Scientist: The target is a monothiol glutaredoxin of the Grx4 family, from a Euryarchaeota archaeon. The binder is a 70-residue miniprotein. Here are the starting sequences.
Target: MTEFNWTPDELQAIVDEHLIVLFMKGTPEAPQCGFSNRAAQVLNQLAHPYASVNILTDRIAIPSVCQWSDFPTMPQVFVGGELIGGSDIALEMLQSGELKSMVSEARESRGMPGDWTQES
Starting binder: QKRYDVPLTPAEQLLVFDELSDEVERDLRARGVYDPTEKEVAREALRRFDRLYPKSELEKFIRKNPRYFQ

Predicted complex (target, then binder):
């Protein structure tokens, strides 16, 4: 069994495998900074499943993720394998409806129905 | 007059910046500011970083994402 080493290939694999990925300080159930909490709340309101990655588990995680994504801060939100931004951008996109549209498009590009609100 | 700091690696710069961001957030909370924007925190953290490490390349990395400050 290989350890997770925060390499670009490993990070890319995570965002390719999961439609929505949140890199954050802590977990959605126990966020460790205000911006990570805000990002988790945004995604919870979206009501689409998402993967979370707690970057506090390893001291190299923050620089590894930031250098790979070319984005200097936490949290970071990915949809369809692409970085959309941090918590403030995600909130703005949720409020405008643009985040829901982006998730719908990412789902369709992967062969899923664009609407997920009936998948209870 | 030139200030001399020990150069930080890119990874060290990002770690220091993260620590300064946490510091800024704590300072704002102590003053009763509980809902700052990411831009407000990042701008103040970058200002503190630049005072400590005036020759670093962190500002160039951050400015590659202009939406982050605009």
């Amino acid at each position: 069994m290989t350890e997770f080493n925060w390499t670009p290939d490993e990070l890319q694999a995570i965002v390719d495998e999961h439609l929505i990925v949140l890199f954050m300080k802590g977990t959605p159930e126990a966020p460790q900074c205000g911006f990570s909490n805000r990002a988790a709340q945004v995604l919870n309101q979206l009501a689409h499943p998402y993967a979370s990655v707690n970057i506090l588990t390893d001291r190299i995680a923050i620089p590894s993720v930031c250098q790979w994504s070319d984005f200097p801060t936490m949290p970071q939100v990915f949809v369809g394998g692409e970085l959309i931004g941090g918590s403030d951008i995600a909130l703005e996109m949720l409020q405008s409806g643009e985040l829901k549209s982006m998730v719908s498009e990412a789902r369709e590009s992967r062969g899923m129905p664009g609407d997920w609100t009936q998948e209870s | 007059q030139k200030r001399y700091d020990v150069p930080l690696t890119p990874a060290e710069q990002l770690l220091v910046f993260d620590e300064l961001s946490d510091e800024v957030e704590r300072d704002l909370r102590a003053r009763g500011v509980y809902d700052p924007t990411e831009k407000e925190v990042a701008r103040e953290a970058l200002r503190r970083f630049d005072r400590l490490y005036p020759k670093s390349e962190l500002e160039k990395f951050i400015r590659k994402n202009p939406r982050y400050f605009q």
How does the binder sit?

Colleague: Three parts of it touch the target. On helix 1, Leu14 packs against the target's Pro63, Cys66, Gln67 and Pro72, Phe17 covers Thr73, and Asp18 and Asp22 form salt bridges with Lys25. On helix 2, the side chain of Glu38 hydrogen-bonds to Ser87 and to the backbone of Ser87 and Asp88. On helix 3 and the tail, Phe61 lies on the target's Asp70, Phe71 and Pro72, beside a salt bridge from Lys64 to Asp70. Structures and outcomes alike are computed: no experiment has tested any of these effects.

Scientist: Take three mutations on helix 1: isoleucine in place of Ala11, arginine in place of Asp22 and leucine in place of Glu25. Are they likely to strengthen binding?

Colleague: No, they probably weaken it a lot; the parent stays. Asp22 pairs with the target's Lys25, whereas Arg22 sets a positive charge near that lysine. That repulsion probably contributes. Ile11 still packs on Pro63 and Leu25 on Phe35, so neither shows an obvious loss of its own.

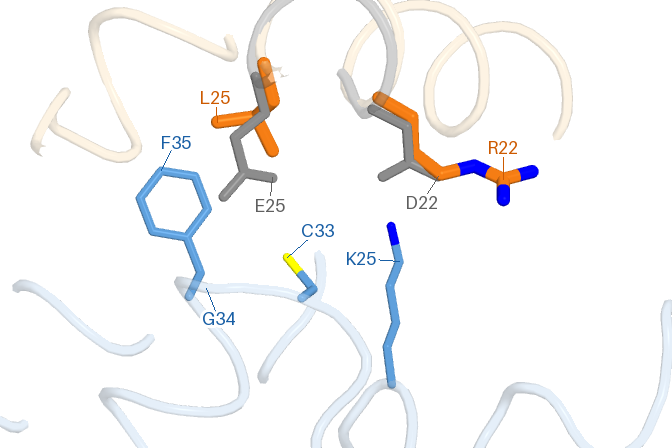
Leucine in place of Glu25 and arginine in place of Asp22 (new side chains orange, old ones gray), near the target's Lys25, Cys33, Gly34 and Phe35 (blue). Dashes in these pictures mark polar contacts in a single prediction; the discussion ignores those that don't recur across predictions.

Scientist: I'm thinking about methionine in place of Glu38 on helix 2, with threonine in place of Ile62 on helix 3. Worth it?

Colleague: Probably not; binding is predicted to fall, so the parent stays. Met38 packs on the target's Phe35 and Thr73 and keeps its backbone hydrogen bond to Asp88, but it loses the side-chain hydrogen bonds to Ser87 and Asp88. Methionine has no acid group to replace them, a likely part of the cost. Thr62 also gives up contact with Pro72.

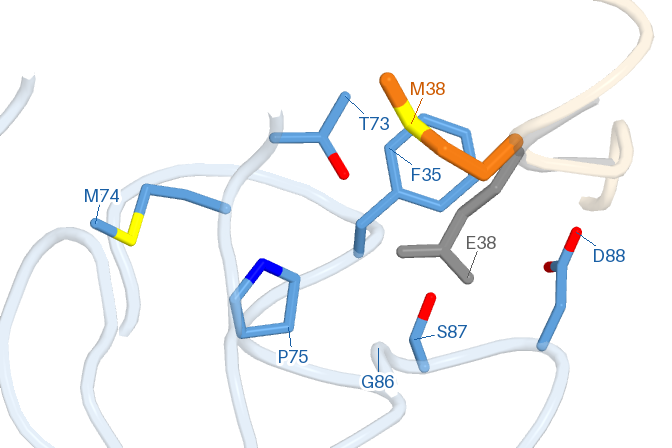
Methionine in place of Glu38, with the target's Phe35, Thr73, Met74, Pro75, Gly86, Ser87 and Asp88.

Scientist: Now leucine in place of Asp18 and glutamine in place of Glu25, both on helix 1, plus glutamine in place of Lys64 on helix 3. Is this a worse binder than the parent?

Colleague: Yes, it is predicted to bind much worse, and the parent stays. In the parent, Asp18 pairs with the target's Lys25 and Lys64 with Asp70. Both replacements are uncharged, so losing those pairings may matter. The model doesn't place this complex reliably, so the new contacts can't be read.

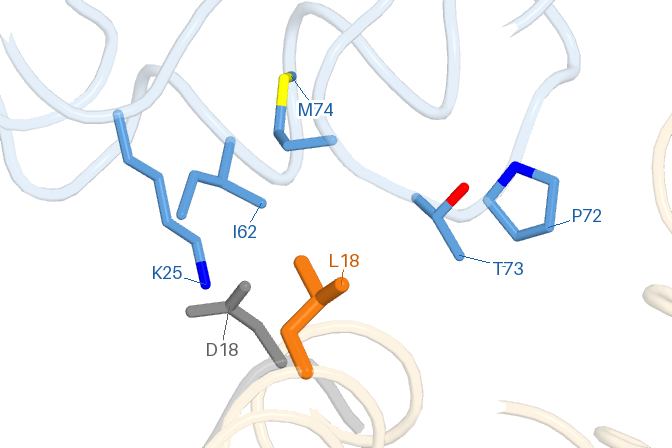
Leucine in place of Asp18, with the target's Lys25, Ile62, Pro72, Thr73 and Met74.

Scientist: Arginine in place of Lys55 and tyrosine in place of Phe61, both on helix 3: keep or toss, binding-wise?

Colleague: Keep; binding is predicted to improve, and this design becomes the parent. Tyr61 stays on the target's Asp70, Phe71 and Pro72, as expected when one aromatic ring replaces another. Residue 55 has no steady contact before or after, and Ile62 loses Pro72, so the contacts don't explain the gain.

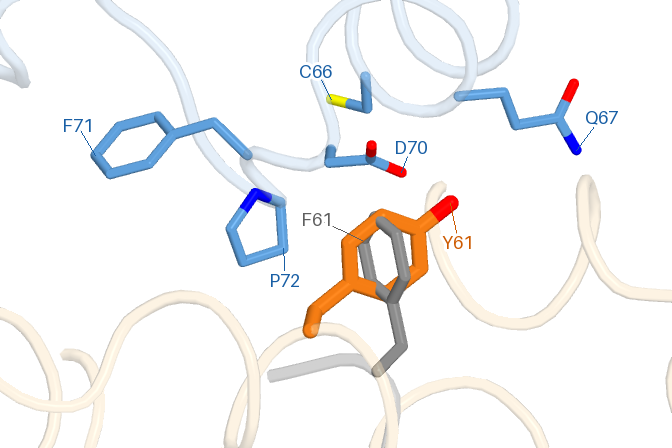
Tyrosine in place of Phe61, with the target's Cys66, Gln67, Asp70, Phe71 and Pro72.

Scientist: From that parent, try lysine in place of Arg31 on helix 1, leucine in place of Lys64 on helix 3 and tyrosine in place of Asn65 in the tail. Likely to strengthen binding?

Colleague: No, the prediction is neutral, and the parent stays. Leu64 loses the salt bridge to the target's Asp70, while Tyr65 adds packing on Asp70 and Pro72 to the Phe71 contact Asn65 already has. Those changes may offset each other. Residue 31 touches nothing steadily either way.

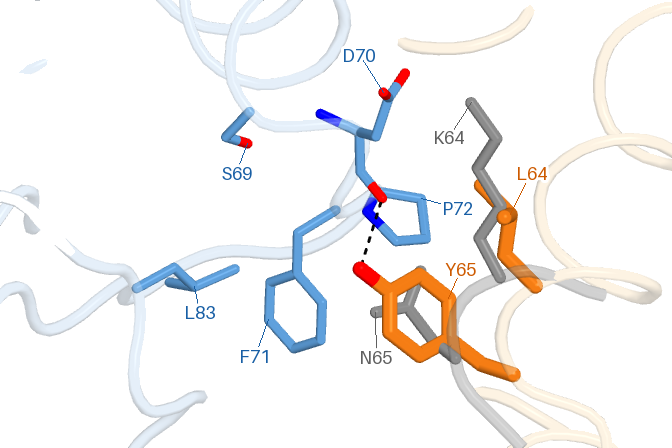
Tyrosine in place of Asn65 and leucine in place of Lys64, with the target's Ser69, Asp70, Phe71, Pro72 and Leu83.

Scientist: What about asparagine in place of Pro36, in the loop before helix 2, with histidine in place of Glu38? Worth it?

Colleague: Probably not; a loss of binding is predicted, and the parent stays. Asn36 keeps the backbone hydrogen bond to the target's Arg38. His38 keeps Phe35 and the backbone bond to Asp88, but loses Glu38's side-chain hydrogen bonds to Ser87 and Asp88, the likelier source of the drop.

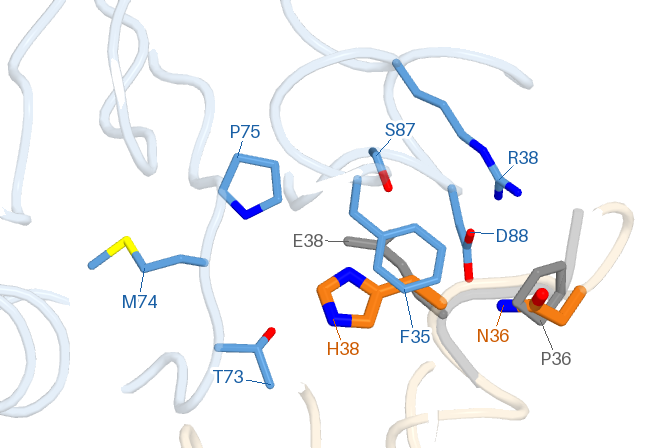
Histidine in place of Glu38 and asparagine in place of Pro36, with the target's Phe35, Arg38, Thr73, Met74, Pro75, Ser87 and Asp88.

Scientist: Next, isoleucine in place of Leu14 and lysine in place of Phe17 on helix 1, with leucine in place of Val41 on helix 2. Is it a worse binder than the parent?

Colleague: Yes, much worse by prediction, so the parent stays. Phe17 packs on the target's Pro72 and Thr73, and a charged lysine suits that greasy contact poorly, which may contribute. The modelled complex is too uncertain to show what the new residues touch or to divide the blame.

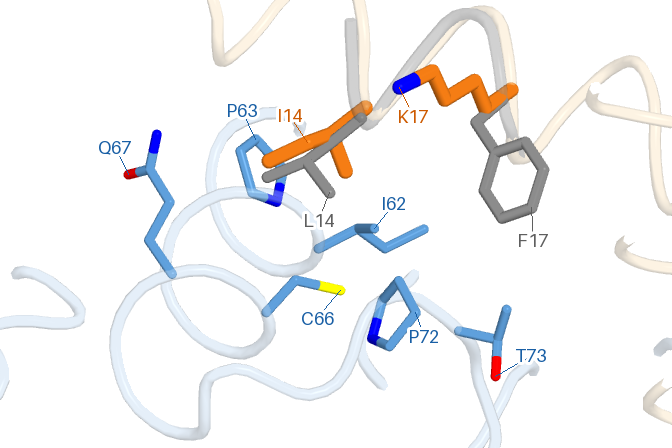
Isoleucine in place of Leu14 and lysine in place of Phe17, with the target's Ile62, Pro63, Cys66, Gln67, Pro72 and Thr73.

Scientist: Tyrosine in place of Pro10 at the start of helix 1, and aspartate in place of Lys64: keep or toss?

Colleague: Toss; binding is predicted to worsen, and the parent stays. Tyr10 packs on the target's Gln67, which Pro10 only grazes. But Asp64 loses Lys64's contact and salt bridge with the target's Asp70. Putting an acid near another acid is a plausible reason for the loss.

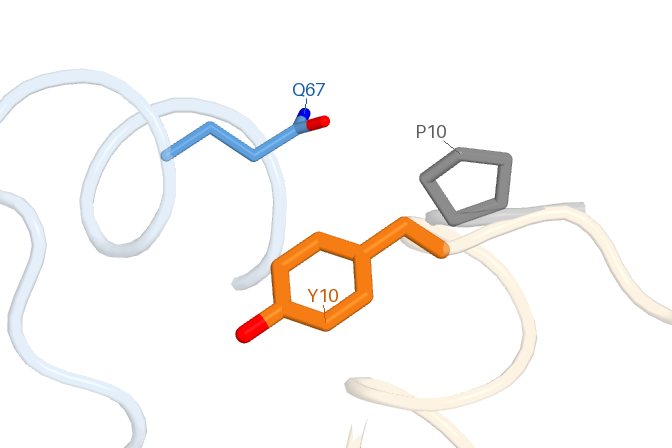
Tyrosine in place of Pro10, with the target's Gln67.

Scientist: Tyrosine in place of Glu38 and arginine in place of Tyr68 in the tail. Likely to strengthen binding?

Colleague: No, they probably weaken it severely; the parent stays. Tyr38 packs on the target's Phe35 and Thr73, yet the side-chain hydrogen bonds to Ser87 and Asp88 disappear, probably part of the cost. Arg68 gains contact with Asp70 but gives up Thr73, and Lys64 loses its salt bridge to Asp70.

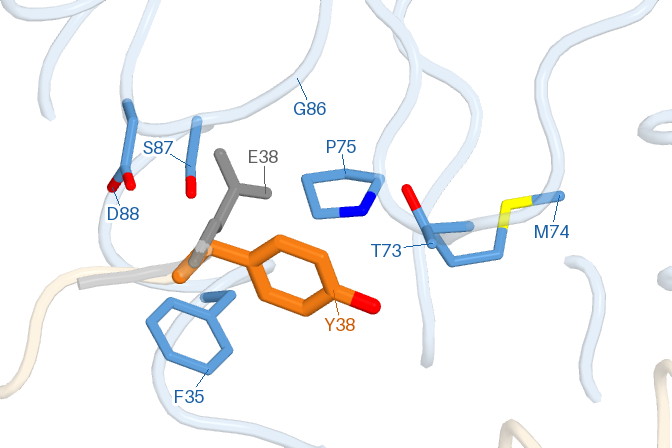
Tyrosine in place of Glu38, with the target's Phe35, Thr73, Met74, Pro75, Gly86, Ser87 and Asp88.

Scientist: I'm considering leucine in place of Phe17 and histidine in place of Tyr61. Worth it?

Colleague: Probably not; a large fall in binding is predicted, and the parent stays. Leu17 only grazes the target's Pro72 and loses Thr73, while His61 keeps just a marginal touch on Asp70. Both are smaller than the rings they replace, which may explain the thinner contact. Their effects can't be separated.

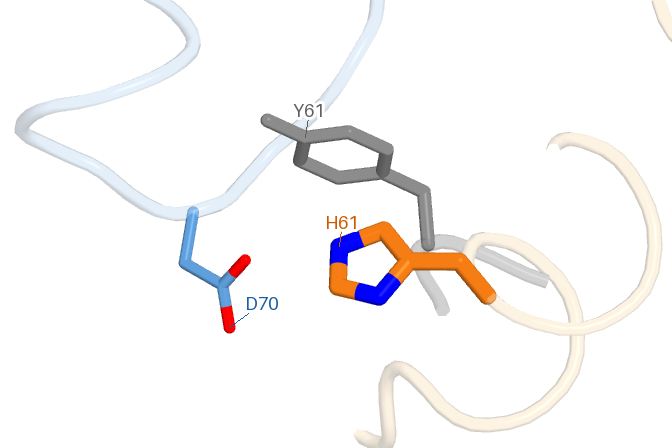
Histidine in place of Tyr61, with the old binder laid onto the new pose and the target's Asp70 shown.

Scientist: Valine in place of Pro10, tyrosine in place of Lys64 and asparagine in place of Tyr68. Is that a worse binder than the parent?

Colleague: Yes, it is predicted to bind worse, and the parent stays. Val10 gains packing on the target's Gln67. Against that, Tyr64 makes no steady contact, and Asn68 swaps Phe71 and Thr73 for Pro72. Losing Lys64's charge pairing with Asp70 and the ring at 68 may both count.

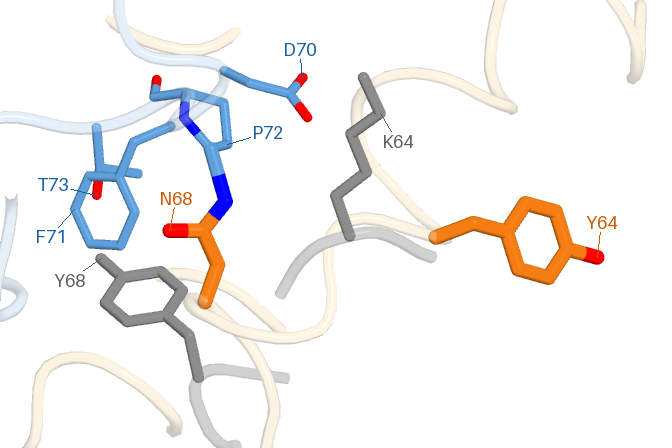
Asparagine in place of Tyr68 and tyrosine in place of Lys64, with the target's Asp70, Phe71, Pro72 and Thr73.

Scientist: Phenylalanine in place of Pro36 and asparagine in place of Glu38: keep or toss?

Colleague: Toss; binding is predicted to worsen greatly, and the parent stays. Phe36 packs on the target's Phe35 but loses the backbone hydrogen bond to Arg38. Asn38 is polar, yet it makes none of Glu38's side-chain hydrogen bonds to Ser87 and Asp88. Its shorter side chain may be why.

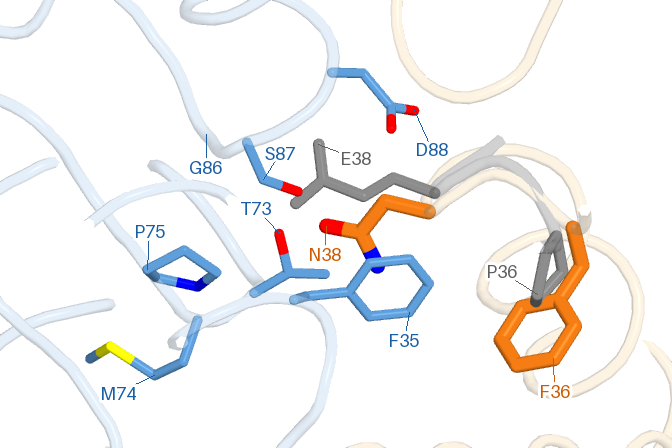
Asparagine in place of Glu38 and phenylalanine in place of Pro36, with the target's Phe35, Thr73, Met74, Pro75, Gly86, Ser87 and Asp88.

Scientist: Arginine in place of Glu38, with glutamine in place of Arg67 in the tail. Given Asp88 nearby, is that likely to strengthen binding?

Colleague: No, it probably weakens it, and the parent stays. Arg38 finds a new hydrogen bond to the backbone of the target's Met74, but not the ones Glu38 makes at Ser87 and Asp88. The new bond apparently doesn't compensate. Gln67 also drops Arg67's salt bridge with the target's Glu92.

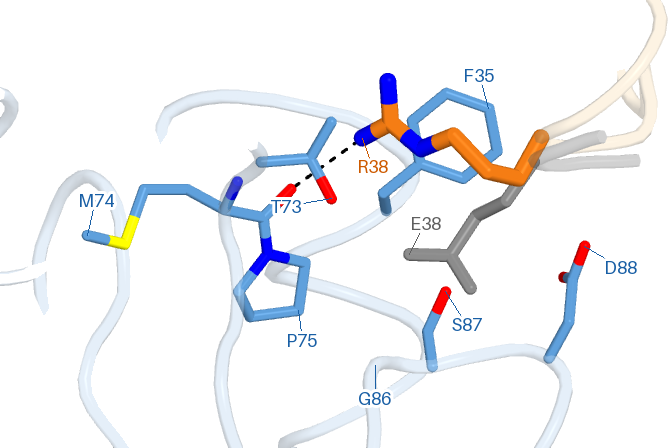
Arginine in place of Glu38, with the target's Phe35, Thr73, Met74, Pro75, Gly86, Ser87 and Asp88.

Scientist: Leucine in place of Gln13 on helix 1, together with leucine in place of Lys64 and tyrosine in place of Asn65. Worth it?

Colleague: Probably, yes. A gain in binding is predicted, and this design becomes the parent. Tyr65 packs on the target's Asp70, Phe71 and Pro72, and its broad ring may offset the lost Lys64 salt bridge. The same pair at 64 and 65 looks neutral alongside Lys31, though, and Leu13 has no steady contact, so the source of the gain stays unclear.

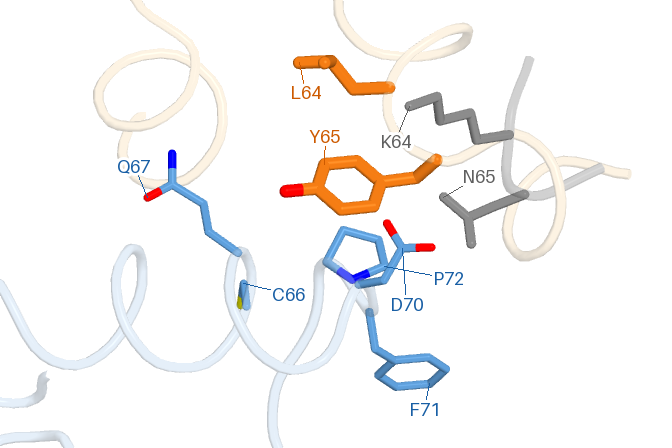
Tyrosine in place of Asn65 and leucine in place of Lys64, with the old binder laid onto the new pose and the target's Cys66, Gln67, Asp70, Phe71 and Pro72 shown.

Scientist: From the new parent, arginine in place of Leu14 and proline in place of Glu25, both on helix 1. Is it a worse binder?

Colleague: Yes, much worse by prediction, so the parent stays. Arg14 holds on to the target's Pro63 and Gln67 but loses Cys66 and Pro72, where a charged side chain probably fits less well than leucine. Pro25 loses both the packing on Phe35 and the hydrogen bond to Gly34's backbone. Either change could be costly.

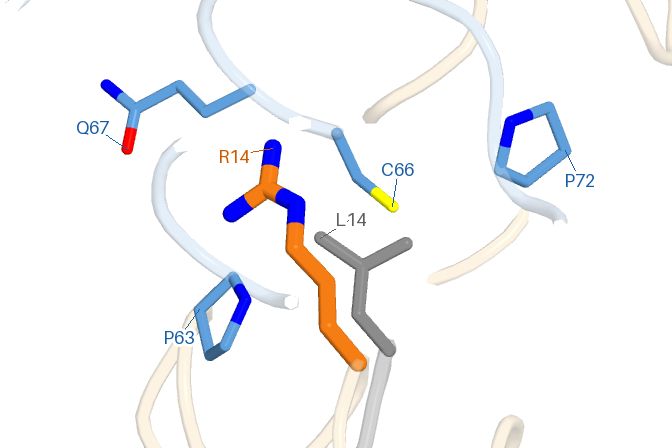
Arginine in place of Leu14, with the target's Pro63, Cys66, Gln67 and Pro72.

Scientist: Phenylalanine in place of Tyr61, back to the original residue, and aspartate in place of Arg67: keep or toss?

Colleague: Keep; binding is predicted to improve, and this design is the new parent. Phe61 packs on the target's Pro72 just as Tyr61 does, and residue 67 has no steady contact in either design. Phe69 gains packing on Pro72, but the contacts don't really account for the improvement.

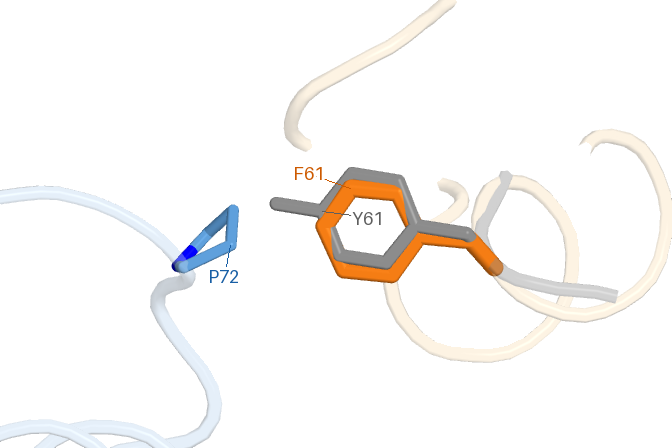
Phenylalanine in place of Tyr61, with the target's Pro72.

Scientist: And phenylalanine in place of Leu15 with leucine in place of Phe17, both on helix 1. Likely to strengthen binding?

Colleague: No, they probably weaken it, and the parent stays. Phe15 adds the target's Arg59 to its Pro63 contact, but Leu17 only brushes Pro72 and Thr73. The smaller, non-aromatic side chain at 17 may be the weak point, though the pair isn't separated.

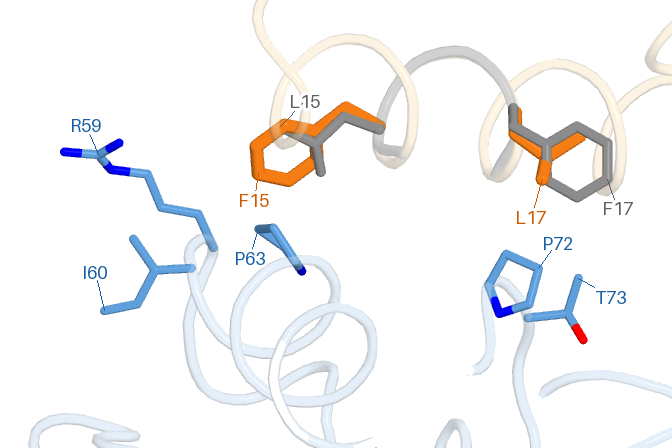
Phenylalanine in place of Leu15 and leucine in place of Phe17, with the target's Arg59, Ile60, Pro63, Pro72 and Thr73.

Scientist: Which design is best overall, then?

Colleague: The parent with Phe61 and Asp67, predicted to bind far better than the starting design. It differs from the start by Leu13, Arg55, Leu64, Tyr65 and Asp67.
Best binder: QKRYDVPLTPAELLLVFDELSDEVERDLRARGVYDPTEKEVAREALRRFDRLYPRSELEKFIRLYPDYFQ

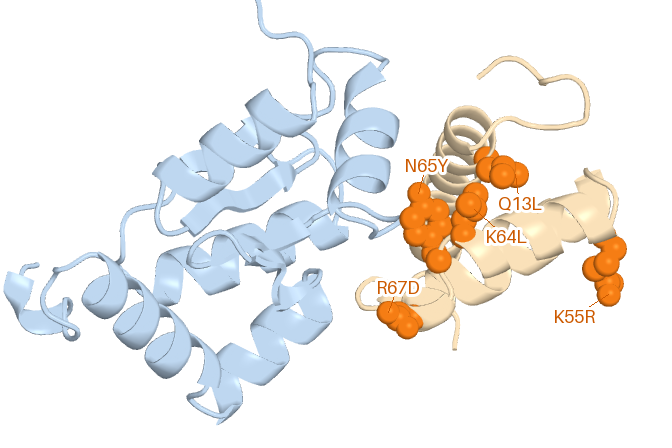
The whole final complex, with the target pale blue, the binder pale orange and the side chains that differ from the start as orange spheres.

Scientist: So what does this target want from a binder?

Colleague: The predictions favor glutamate at 38 most consistently. Methionine, histidine, tyrosine, asparagine and arginine all lose its side-chain hydrogen bonds to the target's Ser87 and Asp88, and every design carrying one is predicted to be worse, though each has a second mutation.

On helix 1, they favor leucine at 14 and phenylalanine at 17 against the patch around Pro63, Cys66, Pro72 and Thr73, and acids at 18 and 22 facing Lys25. Glu25 also looks worth keeping. These positions change only in groups, so their separate costs are uncertain.

Around Phe71 and Pro72, they favor aromatic rings: phenylalanine or tyrosine at 61, tyrosine at 65, and probably tyrosine at 68. Lys64's salt bridge seems dispensable when Tyr65 is present, but aspartate there looks risky beside the target's Asp70.

Avoid positive charge near Lys25, charged side chains in the greasy patch, and trading Glu38 for extra packing. A new contact alone is no guarantee: Tyr10, Val10 and Phe15 all gain some, in designs predicted to bind worse.